# Shaping an antibody interface with Cgi121

The target was the regulatory protein Cgi121 from Methanocaldococcus jannaschii.

Target (residues unprefixed): MIIRGIRGARINNEIFNLGLKFQILNADVVATKKHVLHAINQAKTKKPIAKSFWMEILVRASGQRQIHEAIKIIGAKDGNVCLICEDEETFRKIYELIGGEIDDSVLEINEDKERLIREIFKIRGFGNVVERVLEKIALIELKKE

Starting Fv (heavy chain H:, light chain L:, each numbered sequentially): VH: QVQLQESGPGLVKPSETLSLTCTVSGFLLLKDGYHWVRQAPGKGLEWLGVIYLYGYTDYNTPFTSRLTISVDTSKNQFSLKLSSVTAADTAVYYCAREDTKDNTHWGQGTLVTVSS VL: EIVLTQSPDFQSVTPKEKVTITCRASQSVDSYLHWYQQKPDQSPKLLIKHASTLVSGIPSRFSGSGSGTDFTLTINSLEAEDAATYYCQQSNQEPWTFGQGTKLEIK

Here is the predicted structure of the unmutated complex.
């Protein structure tokens, strides 16, 4: 499984028509590679919310249970993306279509990004923002009744 | 500003496949949901399913074996195929776009009658 | 599946009066509850999203309230053009479901 950051990508809708096994996230909402790895683990081990594994990664990474809300929150847009692919061949095919510069630093936390992530995930108080995001992802399992 | 238009045959024979296309003015958008909803004469609204460009579809439970929703991004269209139709599938069929602000935009609807 | 039950099914109302329509969900939908107006031979029109947010271009006499399982649509001074069928709809989970509808007629 390949996980890379890409700076300056342009989303080409054709990537979704190729029958490839991948997911693409808005890197501005990604709290390091650790966030993505945790979402992948949840997608592998927990009762699925979505009917596809690759969408389950997006749903888990968003901290939401509603698929439409998850897509709004962490779905990719032109700019900085996190590309998650089954294998190297899939990665190469998608990268050819979206372009940009491979740059894993887009997955790291900076001041502006931390502010956005705290707002989106409703994180209050002190503490490492990455650990707080991982806590929010774990809380998806709690029912809201 | 965004307009949706359903198109397809208004009459379908029992046991055949109902096929409809929704044409969207502008481009299909990555984060928007593209839905099909129907309304039998004199009845309420029934959600059929959704497609997202993320390669994700979901169908209402009674339709999972008969319903296919697909997209054609080059034509800015999404489509519905409902196999093995009966008179119970006679309805006005609507396509709808759910945007990222949770507004919905609906086509005019098209009546499909299932009859011999 | 989440069942939405509206009340009343039908109401005949005098212009300028306040109208209240309720929607009860079989399980919590949080705030993912929306209200639509449908006139004869027309597509549904979104009035209220997320329980209480008025959609742009909808008259301010329409308002919504509630969360969880109990929701209310209010029309604070009914006008003749408000004669229609009203539906609640939830998007908390797929499948989307609609209430059975409330038909309003003008006396």

Nothing was measured in a laboratory; all structures and effects on binding were a model's predictions.

## CDR-H2 and the CDR3 loops

Mutant 1 combined H:Y54I, H:E98Q and L:N92D. Computed binding went up, and it became the reference, the design on which further edits were built. H:Tyr54 had touched Phe16, Gln23, Met55, Leu58 and Ile71 and hydrogen-bonded to the Ala76 backbone. Isoleucine kept only Phe16, Met55 and Ile71, suggesting that a compact hydrophobic side chain sufficed for this nonpolar patch. H:Gln98 stayed against His68 without the glutamate's hydrogen bond, while L:Asp92 preserved the bond to Gln66. No single edit could be credited.

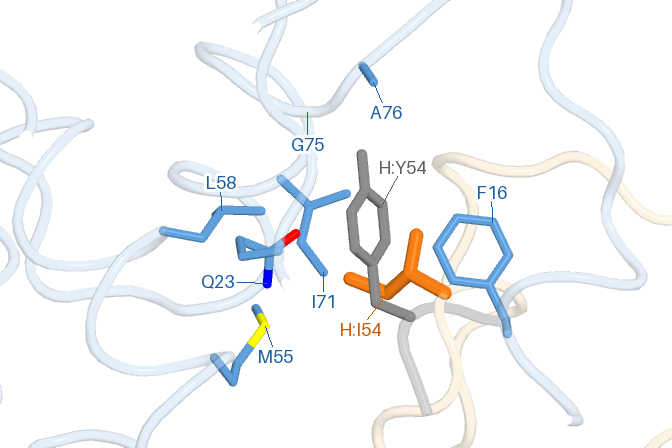
H:Y54I near Phe16, Met55 and Ile71, with the old side chain gray, the new one orange and target residues blue. In every panel, a dashed line is a polar contact in that particular model; some don't hold up in repeat predictions, and the text doesn't count them.

Mutant 2, H:I54W with H:D99S, scored far below the reference. The model could not place the antibody reliably, so its new contacts were unknown. Tryptophan may have been too bulky for the space between Phe16, Met55 and Ile71, or replacing H:Asp99 may have disturbed its backbone hydrogen bond to His68.

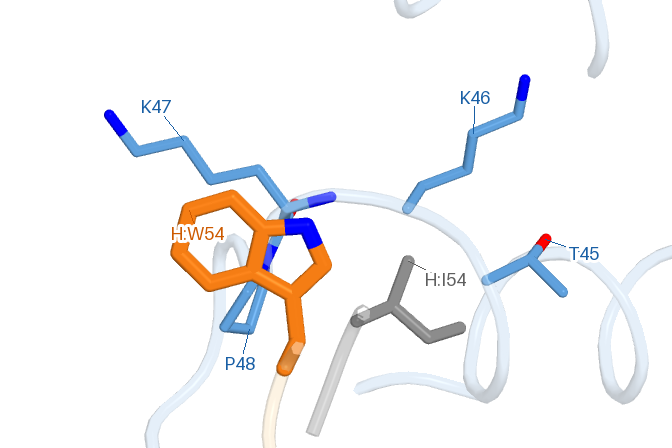
H:I54W with Thr45, Lys46, Lys47 and Pro48, the old binder overlaid on the new pose.

Mutant 3 carried H:K101D, H:D102G and L:E94F, a set predicted to weaken binding. H:Asp101 formed a salt bridge with Lys72, where the lysine had made no lasting contact. Glycine at H:102 removed a negative charge near Glu69 but also a hydrogen bond to His68, and may have loosened the loop. L:Phe94 lay against Ile67 as the glutamate had. Elsewhere, H:Lys31 lost its bonds to the target backbone, which may have helped outweigh the new charge pair.

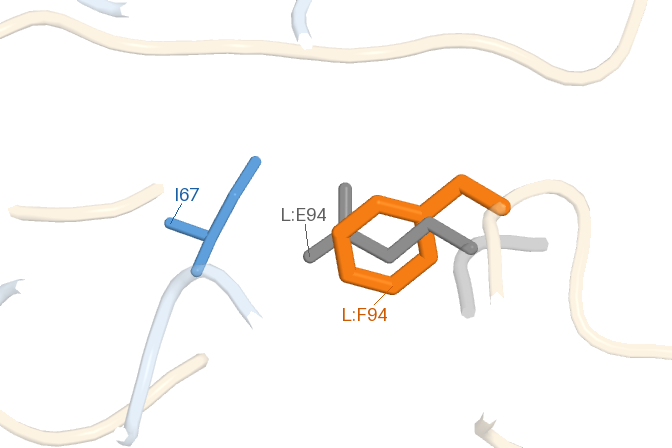
L:E94F beside the target's Ile67.

## Around Lys51 and Gln66

Mutant 4 introduced H:K31A, H:Y56Q and L:Y32H and was much less likely to bind, by the model. No dependable complex emerged. All three original residues had combined packing with hydrogen bonding: H:Lys31 bonded to the backbone of Lys72 and Gly75, H:Tyr56 to that of Lys51, and L:Tyr32 to Gln66. H:Tyr56 had also covered Ala50, Met55 and Ile67. The smaller replacements probably could not fill both roles.

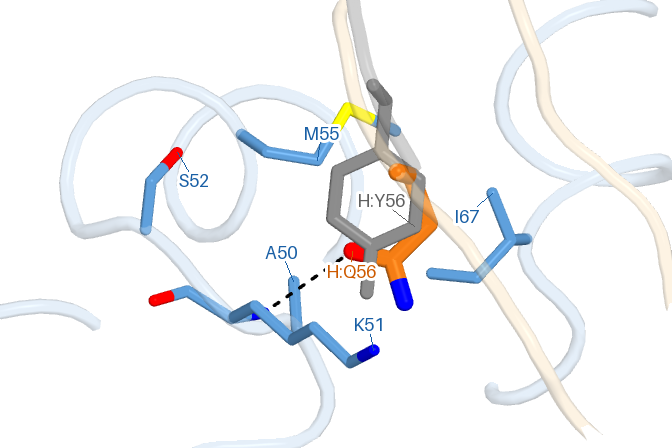
H:Y56Q among Ala50, Lys51, Met55 and Ile67.

With H:D58W and L:D92S, in mutant 5, computed binding fell sharply. Tryptophan still touched Lys51, and serine bonded to Gln66 through its own backbone, but H:Tyr56 no longer rested on Ala50 and Lys51. The large ring may have displaced that neighbour. Both edits also removed negative charge near the basic Lys51 and Arg65.

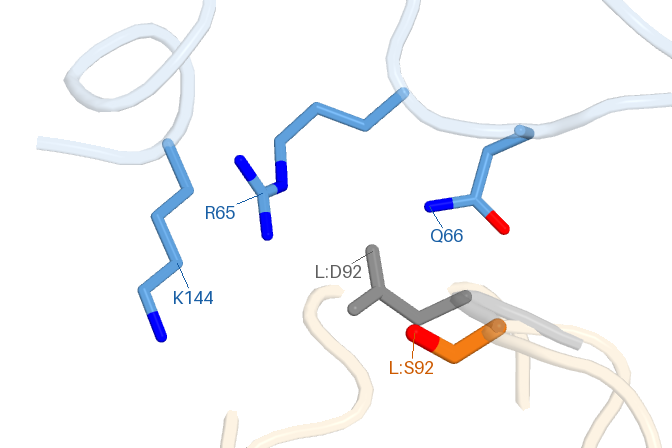
L:D92S with Arg65, Gln66 and Lys144.

Mutant 6 brought together H:Y52L, H:I54N and L:S28E, which were predicted to be very harmful. The binding geometry became uncertain. H:Tyr52 had lain across Ile67, His68 and Ile71, a surface that leucine might cover poorly, and polar asparagine seemed ill suited to the hydrophobic patch around H:Ile54. L:Ser28 had supplied a hydrogen bond to the Lys144 backbone.

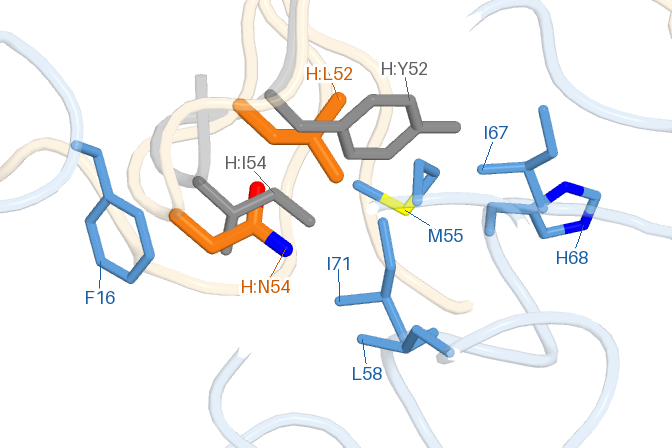
H:I54N and H:Y52L with Phe16, Met55, Ile67, His68 and Ile71.

Mutant 7, H:D58E plus L:S91Q, scored slightly below the reference. The longer acid added a salt bridge to its contact with Lys51, while L:Gln91 only grazed Gln66 and His68. However, H:Gln98 came away from His68, and H:Thr100 lost its backbone bond to Lys72. A local gain was apparently offset along CDR-H3.

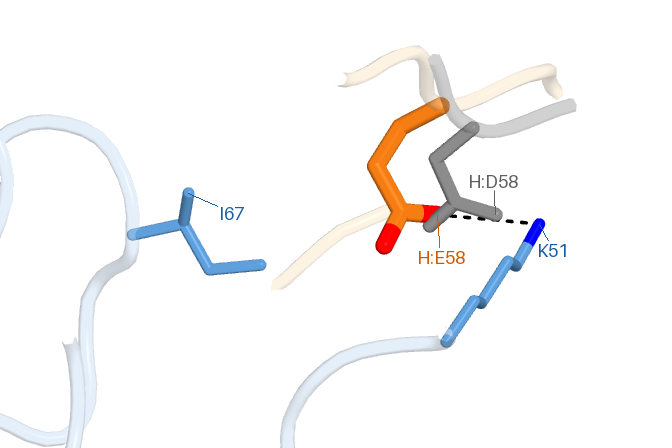
H:D58E next to Lys51 and Ile67.

## The helix from Ile67 to Lys72

Mutant 8 paired L:Y32F with L:E94F. The pair was predicted to strengthen binding and entered the reference. Without the hydroxyl, L:Phe32 gave up a hydrogen bond to Gln66 but still lay against Gln66 and Glu69. L:Phe94 offered Ile67 a nonpolar ring in place of a charge, plausibly a better match, and H:Tyr52 gained a hydrogen bond to His68. L:E94F had also appeared in mutant 3, so the accompanying edits evidently mattered.

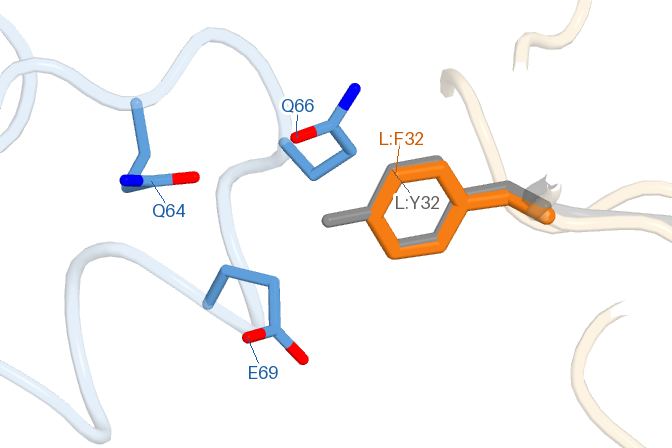
L:Y32F alongside Gln64, Gln66 and Glu69.

In mutant 9, H:G33H and H:Y52M made binding far less likely, by the model. There was no trustworthy structure to inspect. H:Gly33 had sat at the edge of His68, perhaps leaving little room for a side chain, and methionine could reproduce neither the flat ring nor the hydroxyl of H:Tyr52.

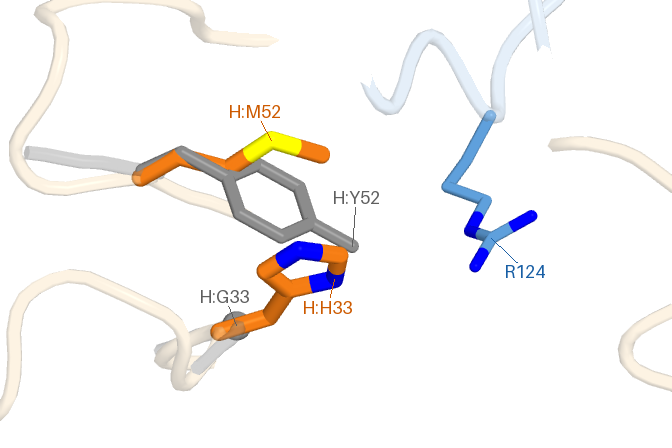
H:Y52M and H:G33H with Arg124, the old binder overlaid on the new pose.

Mutant 10 contained H:Y52E and H:G55V, and computed binding dropped steeply. The model did not settle on a placement. Glutamate would have put a charge where the ring had covered hydrophobic Ile71. H:Gly55 had only brushed Phe16, but glycine permits backbone turns that valine resists, so the loop's shape may also have suffered.

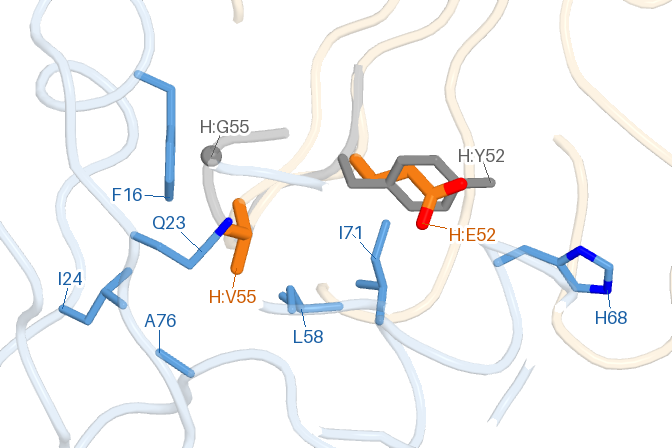
H:G55V and H:Y52E with Phe16, His68 and Ile71, the old binder overlaid on the new pose.

Mutant 11 made the edits H:K101D, L:S31N and L:Q93E, which were predicted to be harmless but brought no clear gain and were not kept. None of these positions had more than a glancing contact before or after: H:Asp101 skimmed Lys72 and L:Glu93 skimmed Lys144. Elsewhere, L:Asp92 gained a salt bridge with Arg65, while H:Tyr52 lost its packing against His68.

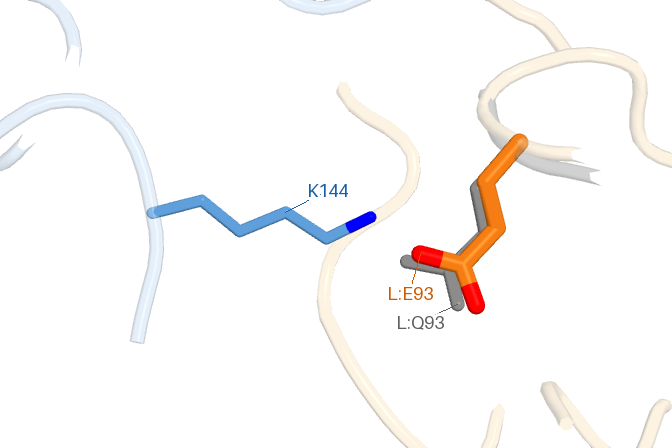
L:Q93E near the target's Lys144.

## The Phe16 patch and the surroundings of His68

Mutant 12, with H:I54Q, H:Q98P and H:T100S, scored below the reference. H:Gln54 reached Phe16 and Met55 but no longer Ile71, and its amide probably suited this patch less well. H:Pro98 still touched His68, though neighbouring H:Asp99 lost its backbone bond to that residue, possibly because proline constrained the loop. H:Ser100 kept the backbone bond to Lys72 without threonine's packing.

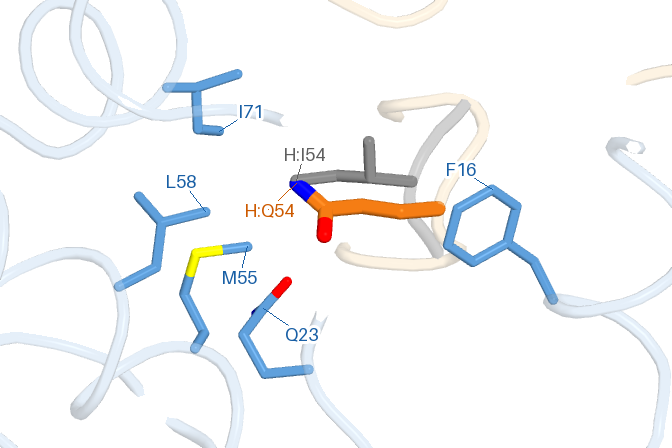
H:I54Q among Phe16, Met55 and Ile71.

Mutant 13 placed two leucines, H:Y52L and H:I54L, and was predicted to weaken binding greatly. H:Leu52 retained Ile71 but lost both the packing and the hydrogen bond with His68. H:Leu54 kept Phe16 but traded Met55 and Ile71 for Gly75, and H:Lys31 also left Ile71. Hydrophobicity alone thus seemed insufficient at this pair of positions; shape probably mattered too.

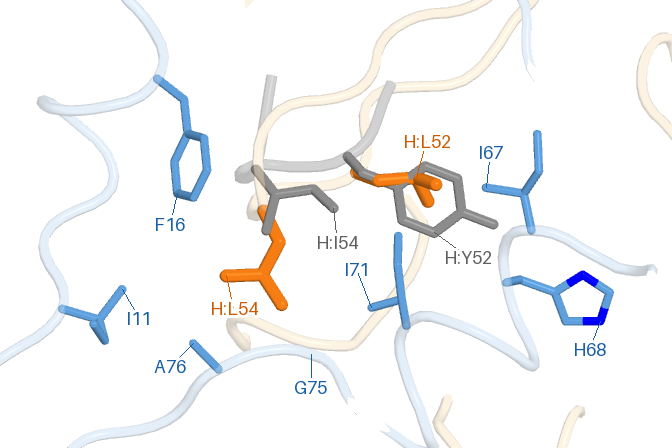
H:I54L and H:Y52L with Phe16, His68, Ile71 and Gly75.

Mutant 14 combined H:L29K, L:Q93E and L:W96Y. Computed binding rose slightly, making this the new reference. Neither H:Lys29 nor L:Glu93 held a steady contact, and L:Tyr96 only just reached His68, which the tryptophan had not. The contacts did not explain the small gain.

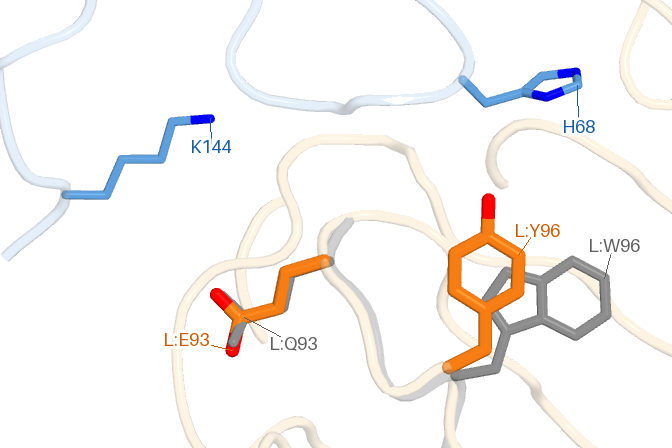
L:Q93E and L:W96Y with His68 and Lys144.

The edits of mutant 15, H:Y52W, H:Q98H and L:F32T, were predicted to be harmful. H:Trp52 spread over Ile67, His68 and Ile71 but lacked tyrosine's hydrogen bond, while H:His98 maintained the contact with His68. Little remained of the contact between L:32 and Gln66, and none with Glu69. H:Asp58 also lost its salt bridge to Lys51. Broader packing at H:52 apparently did not repay these losses.

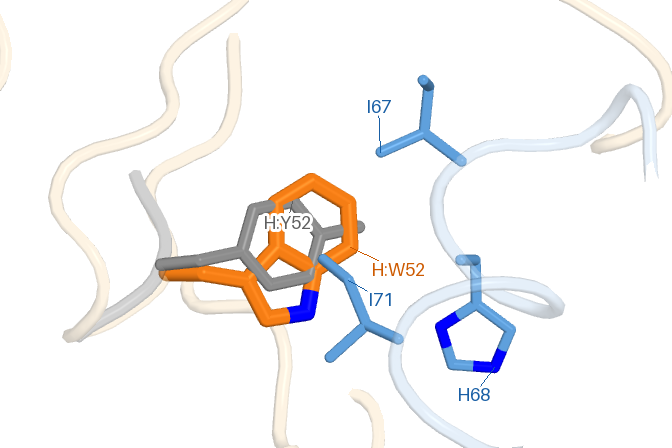
H:Y52W against Ile67, His68 and Ile71.

Mutant 16, carrying H:L30F, H:L53Y and L:F32T, scored far below the reference. H:Phe30 left Phe16 for Ile11, Lys77 and Asp78, and H:Tyr53 engaged Ile11 and Asn13, where leucine had been marginal. Meanwhile H:Lys31 lost its hold on Ile71 and Gly75, and L:Thr32 again scarcely reached Gln66. The larger rings may have gained their contacts by pulling CDR-H1 out of position.

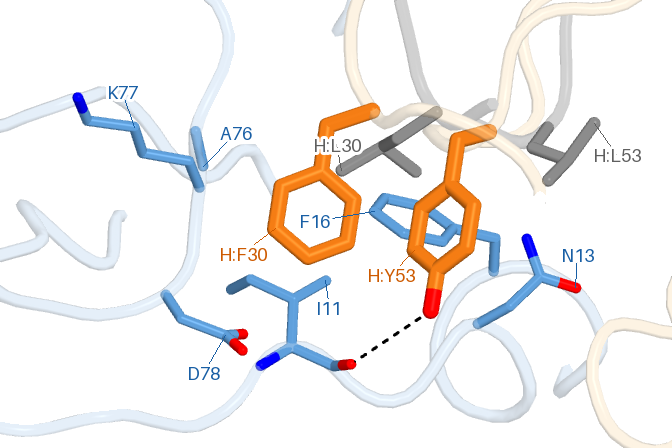
H:L30F and H:L53Y with Ile11, Asn13, Phe16, Lys77 and Asp78.

In mutant 17, H:Q98L, H:K101G and L:F94Q left computed binding about level, and the reference stood. H:Leu98 lost His68, L:Gln94 made only faint contact with Ile67, and H:Gly101 grazed Lys72. H:Asp99 now lay against His68 and H:Tyr52 against Ile67, so other residues may have compensated.

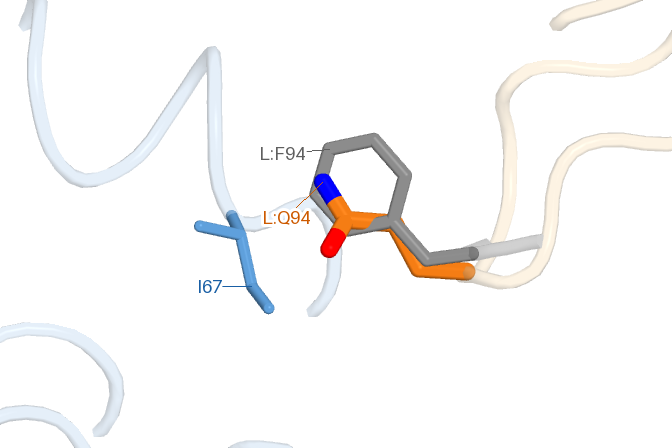
L:F94Q beside the target's Ile67.

## The interface as a whole

Mutant 14 was the best design, scoring far above the start with a confidently modelled interface. It carried H:L29K, H:Y54I, H:E98Q, L:Y32F, L:N92D, L:Q93E, L:E94F and L:W96Y.

Final Fv: VH: QVQLQESGPGLVKPSETLSLTCTVSGFLKLKDGYHWVRQAPGKGLEWLGVIYLIGYTDYNTPFTSRLTISVDTSKNQFSLKLSSVTAADTAVYYCARQDTKDNTHWGQGTLVTVSS VL: EIVLTQSPDFQSVTPKEKVTITCRASQSVDSFLHWYQQKPDQSPKLLIKHASTLVSGIPSRFSGSGSGTDFTLTINSLEAEDAATYYCQQSDEFPYTFGQGTKLEIK

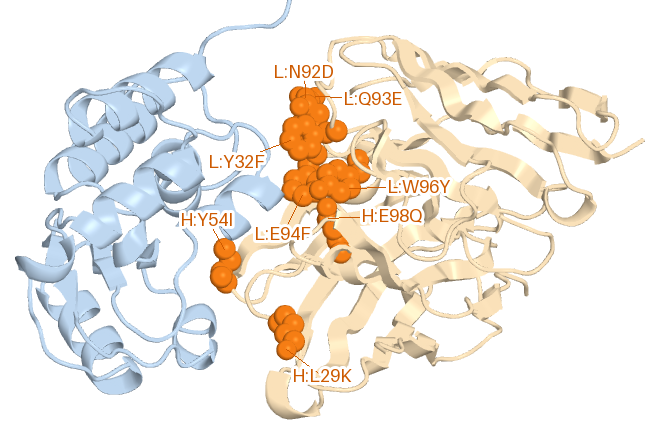
The final complex, with Cgi121 pale blue, the antibody pale orange and side chains that differ from the start as orange spheres.

Because edits always came in groups, each positional preference remained an inference. The predictions favored an interface centred on CDR-H2: tyrosine at H:52 to cover Ile71 and bond to His68, compact isoleucine at H:54 against Phe16, Met55 and Ile71, tyrosine at H:56 across Ala50, Met55 and Ile67, and aspartate at H:58 facing Lys51. Beside these, they favored leucine at H:30 on Phe16 and a long lysine at H:31 reaching the backbone of Lys72 and Gly75. On the light chain, they favored phenylalanine at L:32 over Gln66 and Glu69, and aspartate at L:92 beside Arg65 and Gln66. H:98, H:101 and L:94 appeared more tolerant.

The predictions disfavored combinations that replaced H:Tyr52, put tryptophan, leucine or an amide at H:54, shrank the ring at L:32, enlarged H:30 and H:53, or added side chains at H:Gly33 or H:Gly55. They also gave little reason to pursue a new salt bridge or a bigger ring at the expense of existing contacts along the helix from Ile67 to Lys72.